The surface this nanobody covers has two parts: the face of a helix, and a strand near the end of the chain with the loop leading into it. They belong to a cyclic phosphodiesterase-like protein from Candidatus Woesebacteria.

Target sequence: MEKAYSLWITPNGEAKATLDSSVKDLSAKFHGPTFEPHMTLLGPIYGEIDEIVAKAGLLAKQIKPFQVSLGQIDFSTTYFQCVFVRVQTGTSLLTARSFAQKTFNDTTVFMPHISLYYGNDDIGQRKNIAKSINLPRLEFLADKIIVTPATQNPQEWEHLAEIPLGA

Starting nanobody: QVQLVESGGGLVQAEGSLRLSCLVSGDVSLKLLMGWYRQAPGKQREFVARISASGTAKYADSVRGRFTISKDNSKKTLYLQMGSLQPEDTAVYYCRLVRSDPYWGQGTQVTVSS

In silico complex, binder last:
């Protein structure tokens, strides 16, 4: 089976601290896993890691650092799209996604978000969890692409490479 | 510009040990995918070991348990500790840093005598 990887944009500074705390608090209260907050720019990408990292490097050169602003708390119906905060769409984000799609020949639909909780809870419980979350308006400067394994176990989501944007 | 300089190779008896170093110079972070490759006479260059930005190591089956890759981000140095060396490990060993343009060192010769 060919291995899969993801390209992440990760929060930093106060946004990271706040999102880390939210993930930990929700994990403690509702018994989901802990994990690093991230927005998946593109994934899964199948192939050899050296080639994927090299292509991610080419991609990163095309993207200048850009502001990321978070929106409303929302929920959905799958394990990995359970309870999350939406990332507001803007020209820079959509351009970055478009470059990523071209680099890796991807055609999947983009729903930018940062997960706060993973689980198999029913819709009613997901709504309750979402309503319990109070996040301030968060924003951060996206300044790197992180390459990670795209596995189903968050404990395996290490940073394989951290690639500065615009470099 | 980025440069990789290997050192620590040499002649060693079978079952001996060597530690290779790779000094990375230039404006680059070691939070990238890095590794060691080797090329024996008349053979293709082959993967030996790699280490991720987070520090997780992977090894070729032929060296697992005998070699250890590590790095020191503050010294900008990648290491390969080689133990239980066998004549089959004789090769030029190359350091690699993976970016948009892959970087290779010049190589350091390791010769294991029987």
């Amino acid at each position: 089976m060919e291995k899969a990887y993801s390209l992440w944009i990760t929060p930093n500074g106060e946004a990271k601290a706040t999102l880390d705390s939210s993930v930990k608090d929700l994990s403690a209260k509702f018994h989901g896993p802990t994990f690093e907050p991230h927005m998946t720019l593109l994934g899964p990408i199948y192939g050899e890691i050296d080639e994927i990292v090299a292509k991610a490097g080419l991609l990163a050169k095309q993207i200048k650092p850009f502001q990321v602003s978070l929106g409303q708390i929302d929920f959905s119906t799958t394990y990995f799209q359970c309870v999350f905060v939406r990332v507001q769409t803007g020209t820079s984000l959509l351009t970055a996604r478009s470059f990523a799609q071209k680099t890796f020949n991807d055609t999947t639909v983009f729903m930018p978000h940062i997960s706060l909780y993973y689980g198999n809870d029913d819709i009613g419980q997901r709504k309750n969890i979402a309503k319990s979350i109070n996040l301030p308006r968060l924003e951060f400067l996206a300044d790197k692409i992180i390459v990670t394994p795209a596995t189903q176990n968050p404990q395996e989501w290490e940073h394989l490479a951290e690639i500065p944007l615009g470099a | 510009q980025v440069q990789l300089v290997e050192s620590g190779g040499g002649l060693v008896q079978a079952e001996g040990s060597l530690r290779l170093s790779c000094l990375v110079s230039g404006d680059v972070s070691l939070k990238l995918l890095m590794g060691w490759y080797r090329q024996a006479p008349g053979k293709q260059r082959e993967f030996v070991a790699r280490i991720s930005a987070s520090g997780t190591a992977k090894y070729a089956d032929s060296v697992r348990g005998r070699f250890t890759i590590s790095k020191d981000n503050s010294k900008k140095t990648l290491y390969l500790q080689m133990g239980s060396l066998q004549p089959e490990d004789t090769a030029v060993y190359y350091c690699r840093l993976v970016r948009s343009d892959p970087y290779w060192g010049q190589g350091t010769q390791v010769t294991v005598s029987s």

All structures here are predicted, and every verdict on binding comes from scoring them, not from measurement. Residues are numbered sequentially along each chain, without an antibody numbering scheme.

The target's helix presents Ile49, Asp50, Val53, Ala54, Gly57, Leu58 and Lys61, mostly to the binder's CDR3. Its loop and strand, Glu158 to Pro164, meet CDR1 and CDR2. Each mutant is made from the best design so far, called the reference, and compared with it.

The first mutant, R99Y in CDR3, is superior by the score and becomes the reference. The arginine only grazes the target's Ala54, whereas the tyrosine rests against Gly57 and Ile163. A flat ring plausibly suits this nonpolar patch between helix and strand better than a flexible, charged chain.

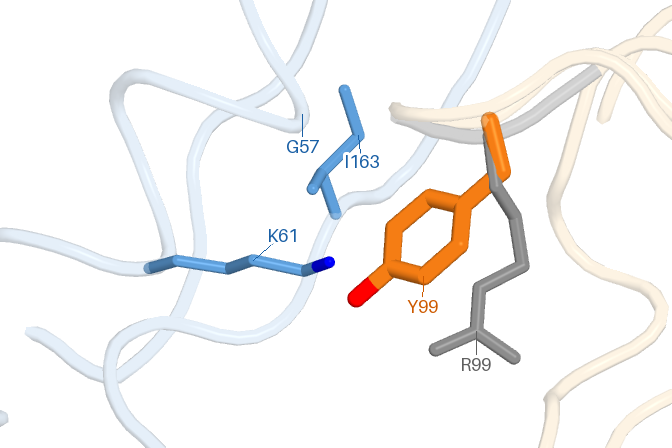
R99Y, with the old side chain in gray, the new one in orange, and target residues Gly57, Lys61 and Ile163 in blue. Throughout, dashed lines are the polar contacts of just the one model drawn; the text follows the consensus of the predictions, so the two can differ.

Combining L33Y in CDR1, S52G in CDR2 and V98L in CDR3 gives a far inferior score, and no reliable binding arrangement is predicted. In the reference, Leu33 touches the target's Ile49, Ser52 hydrogen-bonds to its Glu158, and Val98 meets its Asp50 and Val53. Crowding or the missing hydroxyl could be responsible, but no single change can be blamed.

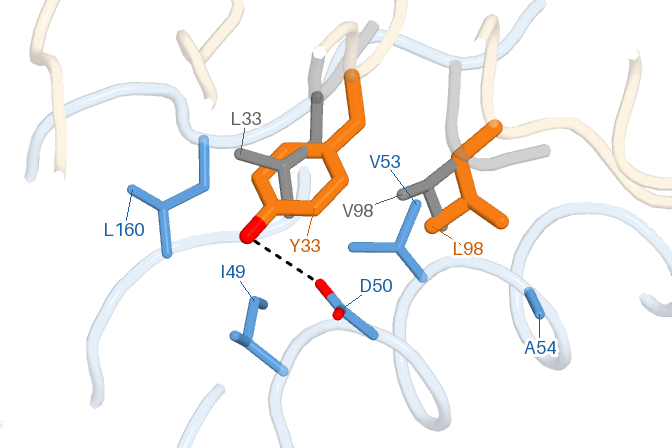
L33Y and V98L beside target Ile49, Asp50, Val53, Ala54 and Leu160.

Together, K31Y in CDR1 and A53G and T56S in CDR2 are inferior by the score. Tyr31 keeps the lysine's contacts with the target's Glu162, including a backbone hydrogen bond. Gly53 loses contact with the target's His159 and Ala161, while Ser56 still hydrogen-bonds to its Glu158 but no longer packs there. The thinner packing may matter, though the three effects are entangled.

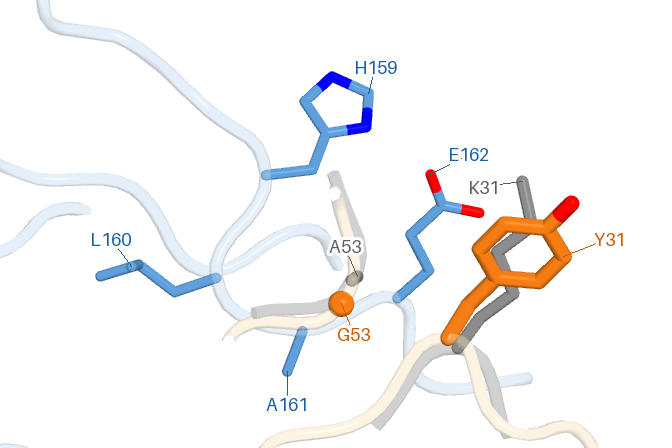
A53G and K31Y along target His159, Leu160, Ala161 and Glu162.

S100I, in CDR3, leaves the score about level, so the reference stands. Serine touches the target's Gly57 and Leu58 and hydrogen-bonds to Lys61. Isoleucine touches all three without that bond, apparently an even trade of polar contact for nonpolar.

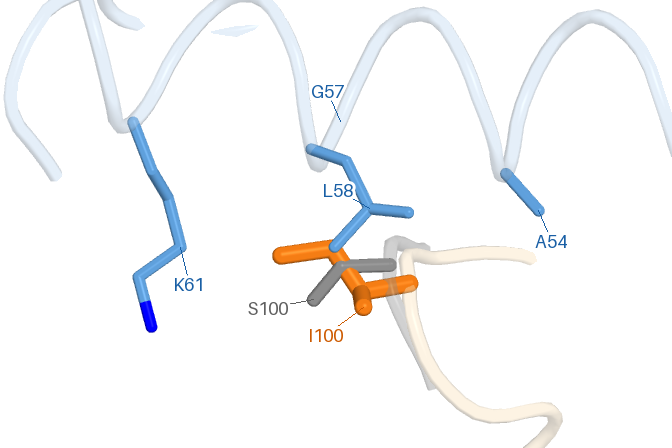
S100I near target Ala54, Gly57, Leu58 and Lys61.

By the score, S52D is far inferior. The serine's hydrogen bond to the target's Glu158 gives way to two negative charges close together, and the binder's Thr56 also loses its hold on that glutamate. Repulsion is the likely cause.

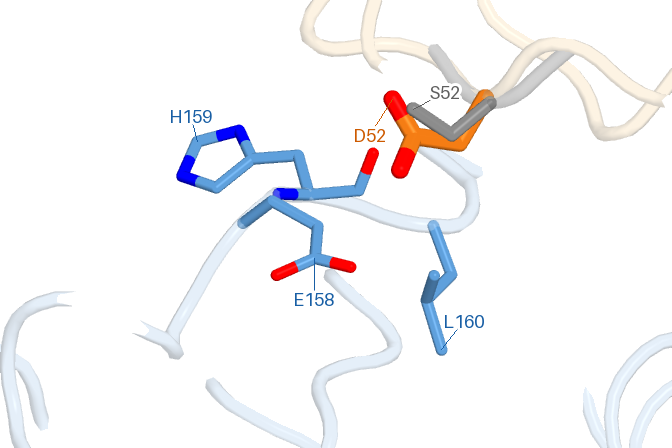
S52D next to target Glu158, His159 and Leu160.

With S100D the score is superior, and this mutant is the new reference. Aspartate keeps the serine's contacts with the target's Gly57 and Leu58 and turns the hydrogen bond with Lys61 into a salt bridge. This charge pairing probably outweighs losses elsewhere, including the hydrogen bond from the binder's framework Tyr37 to the target's Asp50.

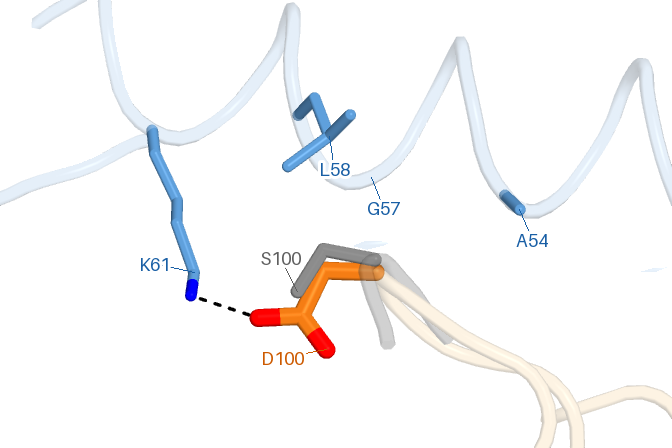
S100D with target Ala54, Gly57, Leu58 and Lys61.

A53G on its own scores about the same as the reference and is not kept. The alanine's packing against the target's His159 and Ala161 disappears, but the backbone hydrogen bonds to His159 and Leu160 survive, and the binder's Ser54 gains a bond to Glu158. The methyl group seems dispensable in this background.

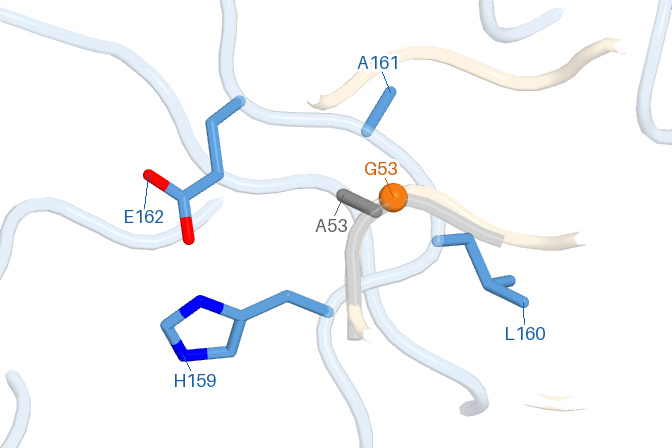
A53G beside target residues His159 to Glu162.

The mutant L32I, in CDR1, proves far inferior by the score. Leucine only brushes the target's strand from Leu160 to Ile163, and isoleucine does much the same, short of Ile163. These contacts do not explain so large a drop; branching nearer the backbone might disturb the loop's shape.

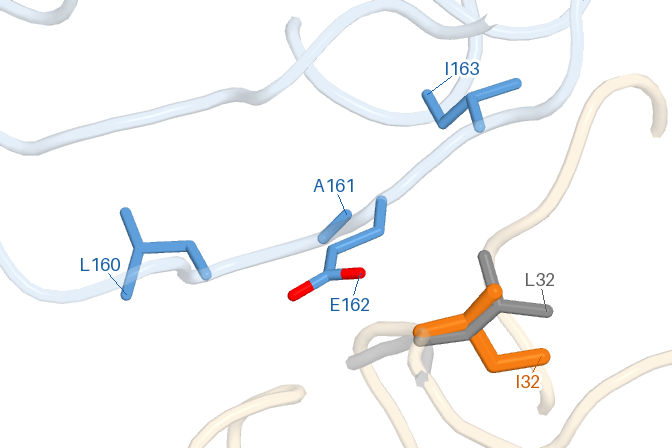
L32I facing target Leu160, Ala161, Glu162 and Ile163.

K31Y returns with A53S and D100V, and the score is far inferior, with the complex too uncertain to read contacts from. Valine cannot form the aspartate's salt bridge with the target's Lys61, and the other two changes lie where the binder's backbone pairs with the target's. Their shares in the loss are unknown.

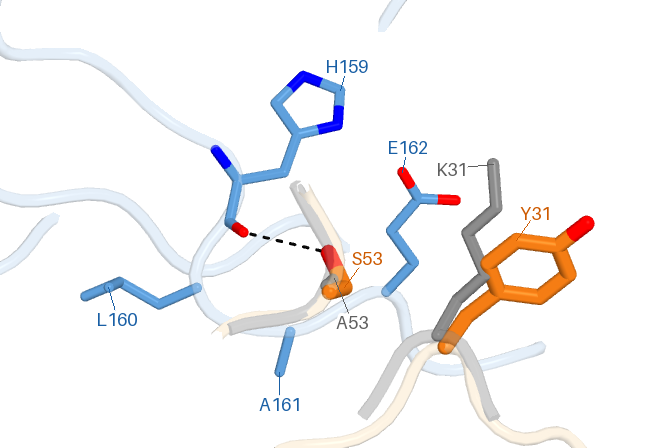
A53S and K31Y alongside target residues His159 to Glu162.

A far inferior score also follows L33V. Leucine lies against the target's Ile49, while valine makes only glancing contact with Ile49, Asp50, Val53 and Leu160. One carbon shorter, it probably cannot fill this largely hydrophobic space.

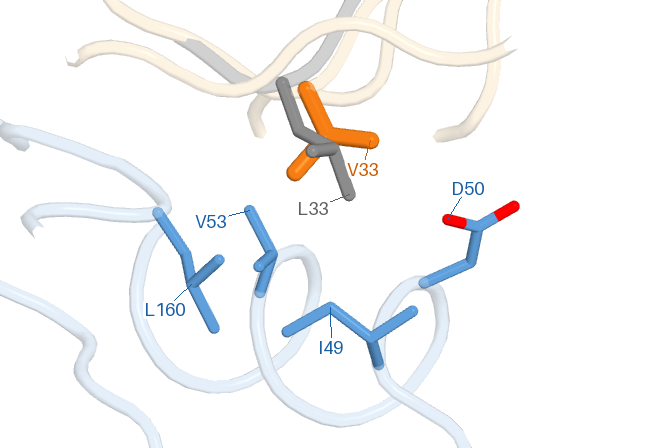
L33V among target Ile49, Asp50, Val53 and Leu160.

The mutant carrying S29T in CDR1, T56I in CDR2 and P102I in CDR3 is superior by the score and takes over as the reference. Thr29 reaches the target's Pro164 and Ile102 its Asp50, where neither earlier residue made lasting contact. Ile56 stays against the target's Glu158 but gives up the threonine's hydrogen bond. Broader packing may explain the gain, although no change is tested alone.

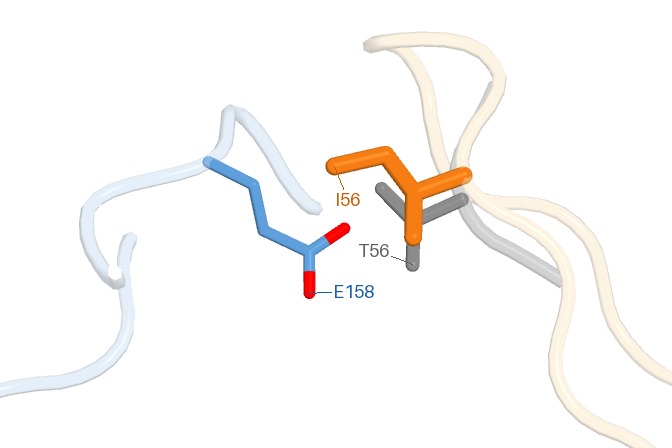
T56I against target Glu158.

D100Y comes out inferior by the score. Tyrosine still touches the target's Gly57, Leu58 and Lys61, but the salt bridge is gone. The binder's Tyr99 also loses contact with Lys61, and its Ile102 with Asp50. As with isoleucine earlier, bulk appears to be no substitute for negative charge here.

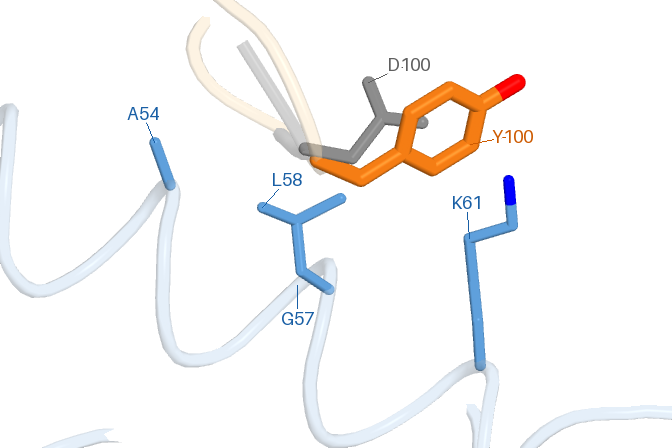
D100Y near target Ala54, Gly57, Leu58 and Lys61.

R96Y, in CDR3, makes little difference to the score, and arginine stays. It forms a salt bridge with the target's Asp50, which tyrosine hardly reaches. The contacts do not show why this costs so little, but evidently salt bridges are not all equally valuable in the prediction.

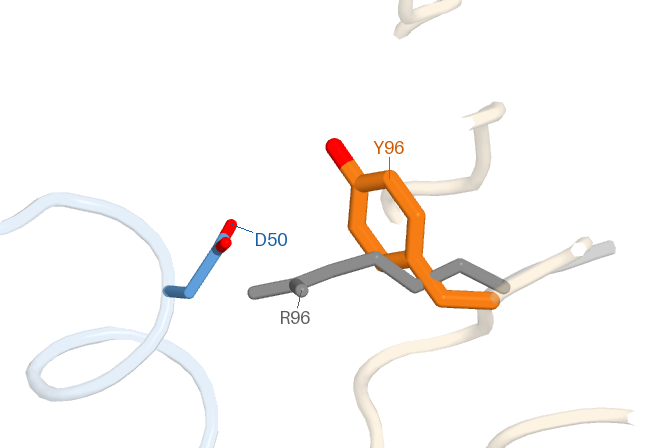
R96Y beside target Asp50.

Tried on the current reference, L32I is inferior by the score, though less sharply than before. Its light contact with the target's strand shrinks to Leu160 and Ala161, and the binder's Tyr99 loses the target's Lys61 and Ile163. Leucine may therefore act indirectly, by supporting neighboring loops.

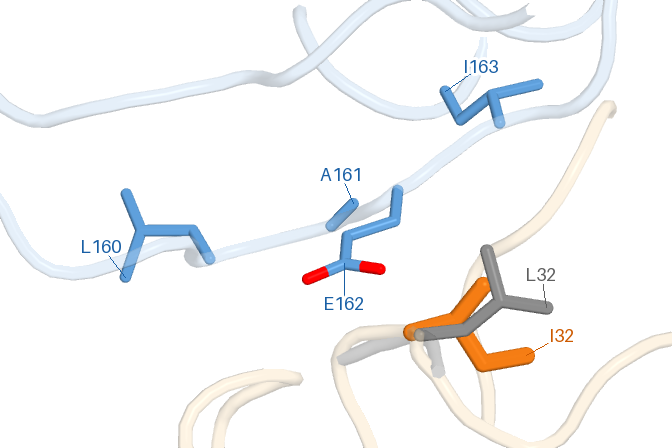
L32I along target residues Leu160 to Ile163.

For A53W the score is far inferior. Tryptophan retains the backbone bonds to the target's His159 and Leu160 and adds a hydrogen bond to Glu162. However, the alanine's packing against His159 and Ala161 is lost, and the binder's Thr29 leaves the target's Pro164. Since glycine gives up that same local packing harmlessly, the ring's bulk is the likelier problem.

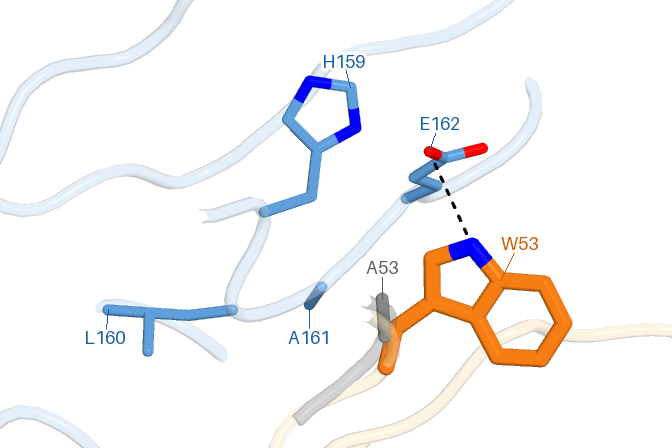
A53W with target His159, Leu160, Ala161 and Glu162.

The best design overall carries S29T, T56I, R99Y, S100D and P102I. It is far superior to the start by the score, and its interface is predicted with confidence.

Final nanobody: QVQLVESGGGLVQAEGSLRLSCLVSGDVTLKLLMGWYRQAPGKQREFVARISASGIAKYADSVRGRFTISKDNSKKTLYLQMGSLQPEDTAVYYCRLVYDDIYWGQGTQVTVSS

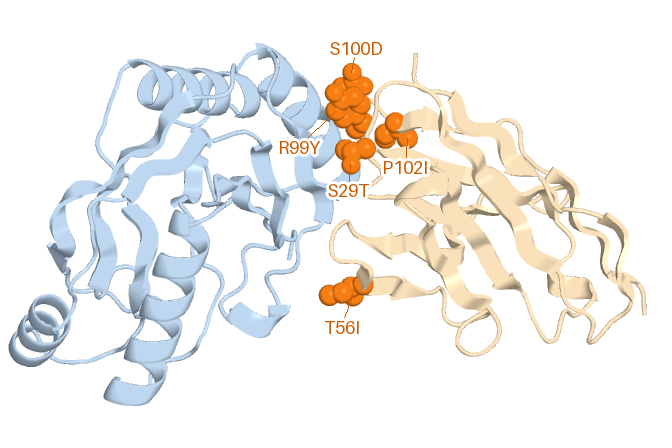
The whole final complex, with the target in pale blue, the binder in pale orange and side chains that differ from the start as orange spheres.

Along the target's loop and strand, the predictions favor a binder that pairs backbone to backbone, through positions 31, 33, 53 and 54, with the stretch from His159 to Glu162. Position 53 should stay small, and position 52 does better with a neutral hydrogen-bond donor than with an acid beside the target's Glu158. Leucine is preferred at both 32 and 33, where even conservative replacements lower predicted binding.

On the helix side, the predictions favor an aromatic ring at binder position 99, reaching across to the target's Ile163, and a short acidic side chain at 100 to pair with its Lys61. Val98 covers the helix face, while the salt bridge from position 96 appears optional. Thr29, Ile56 and Ile102 are supported only as a set. The changes to avoid are negative charge at 52, bulk at 53, isoleucine at 32, a shorter side chain at 33 and loss of the acid at 100.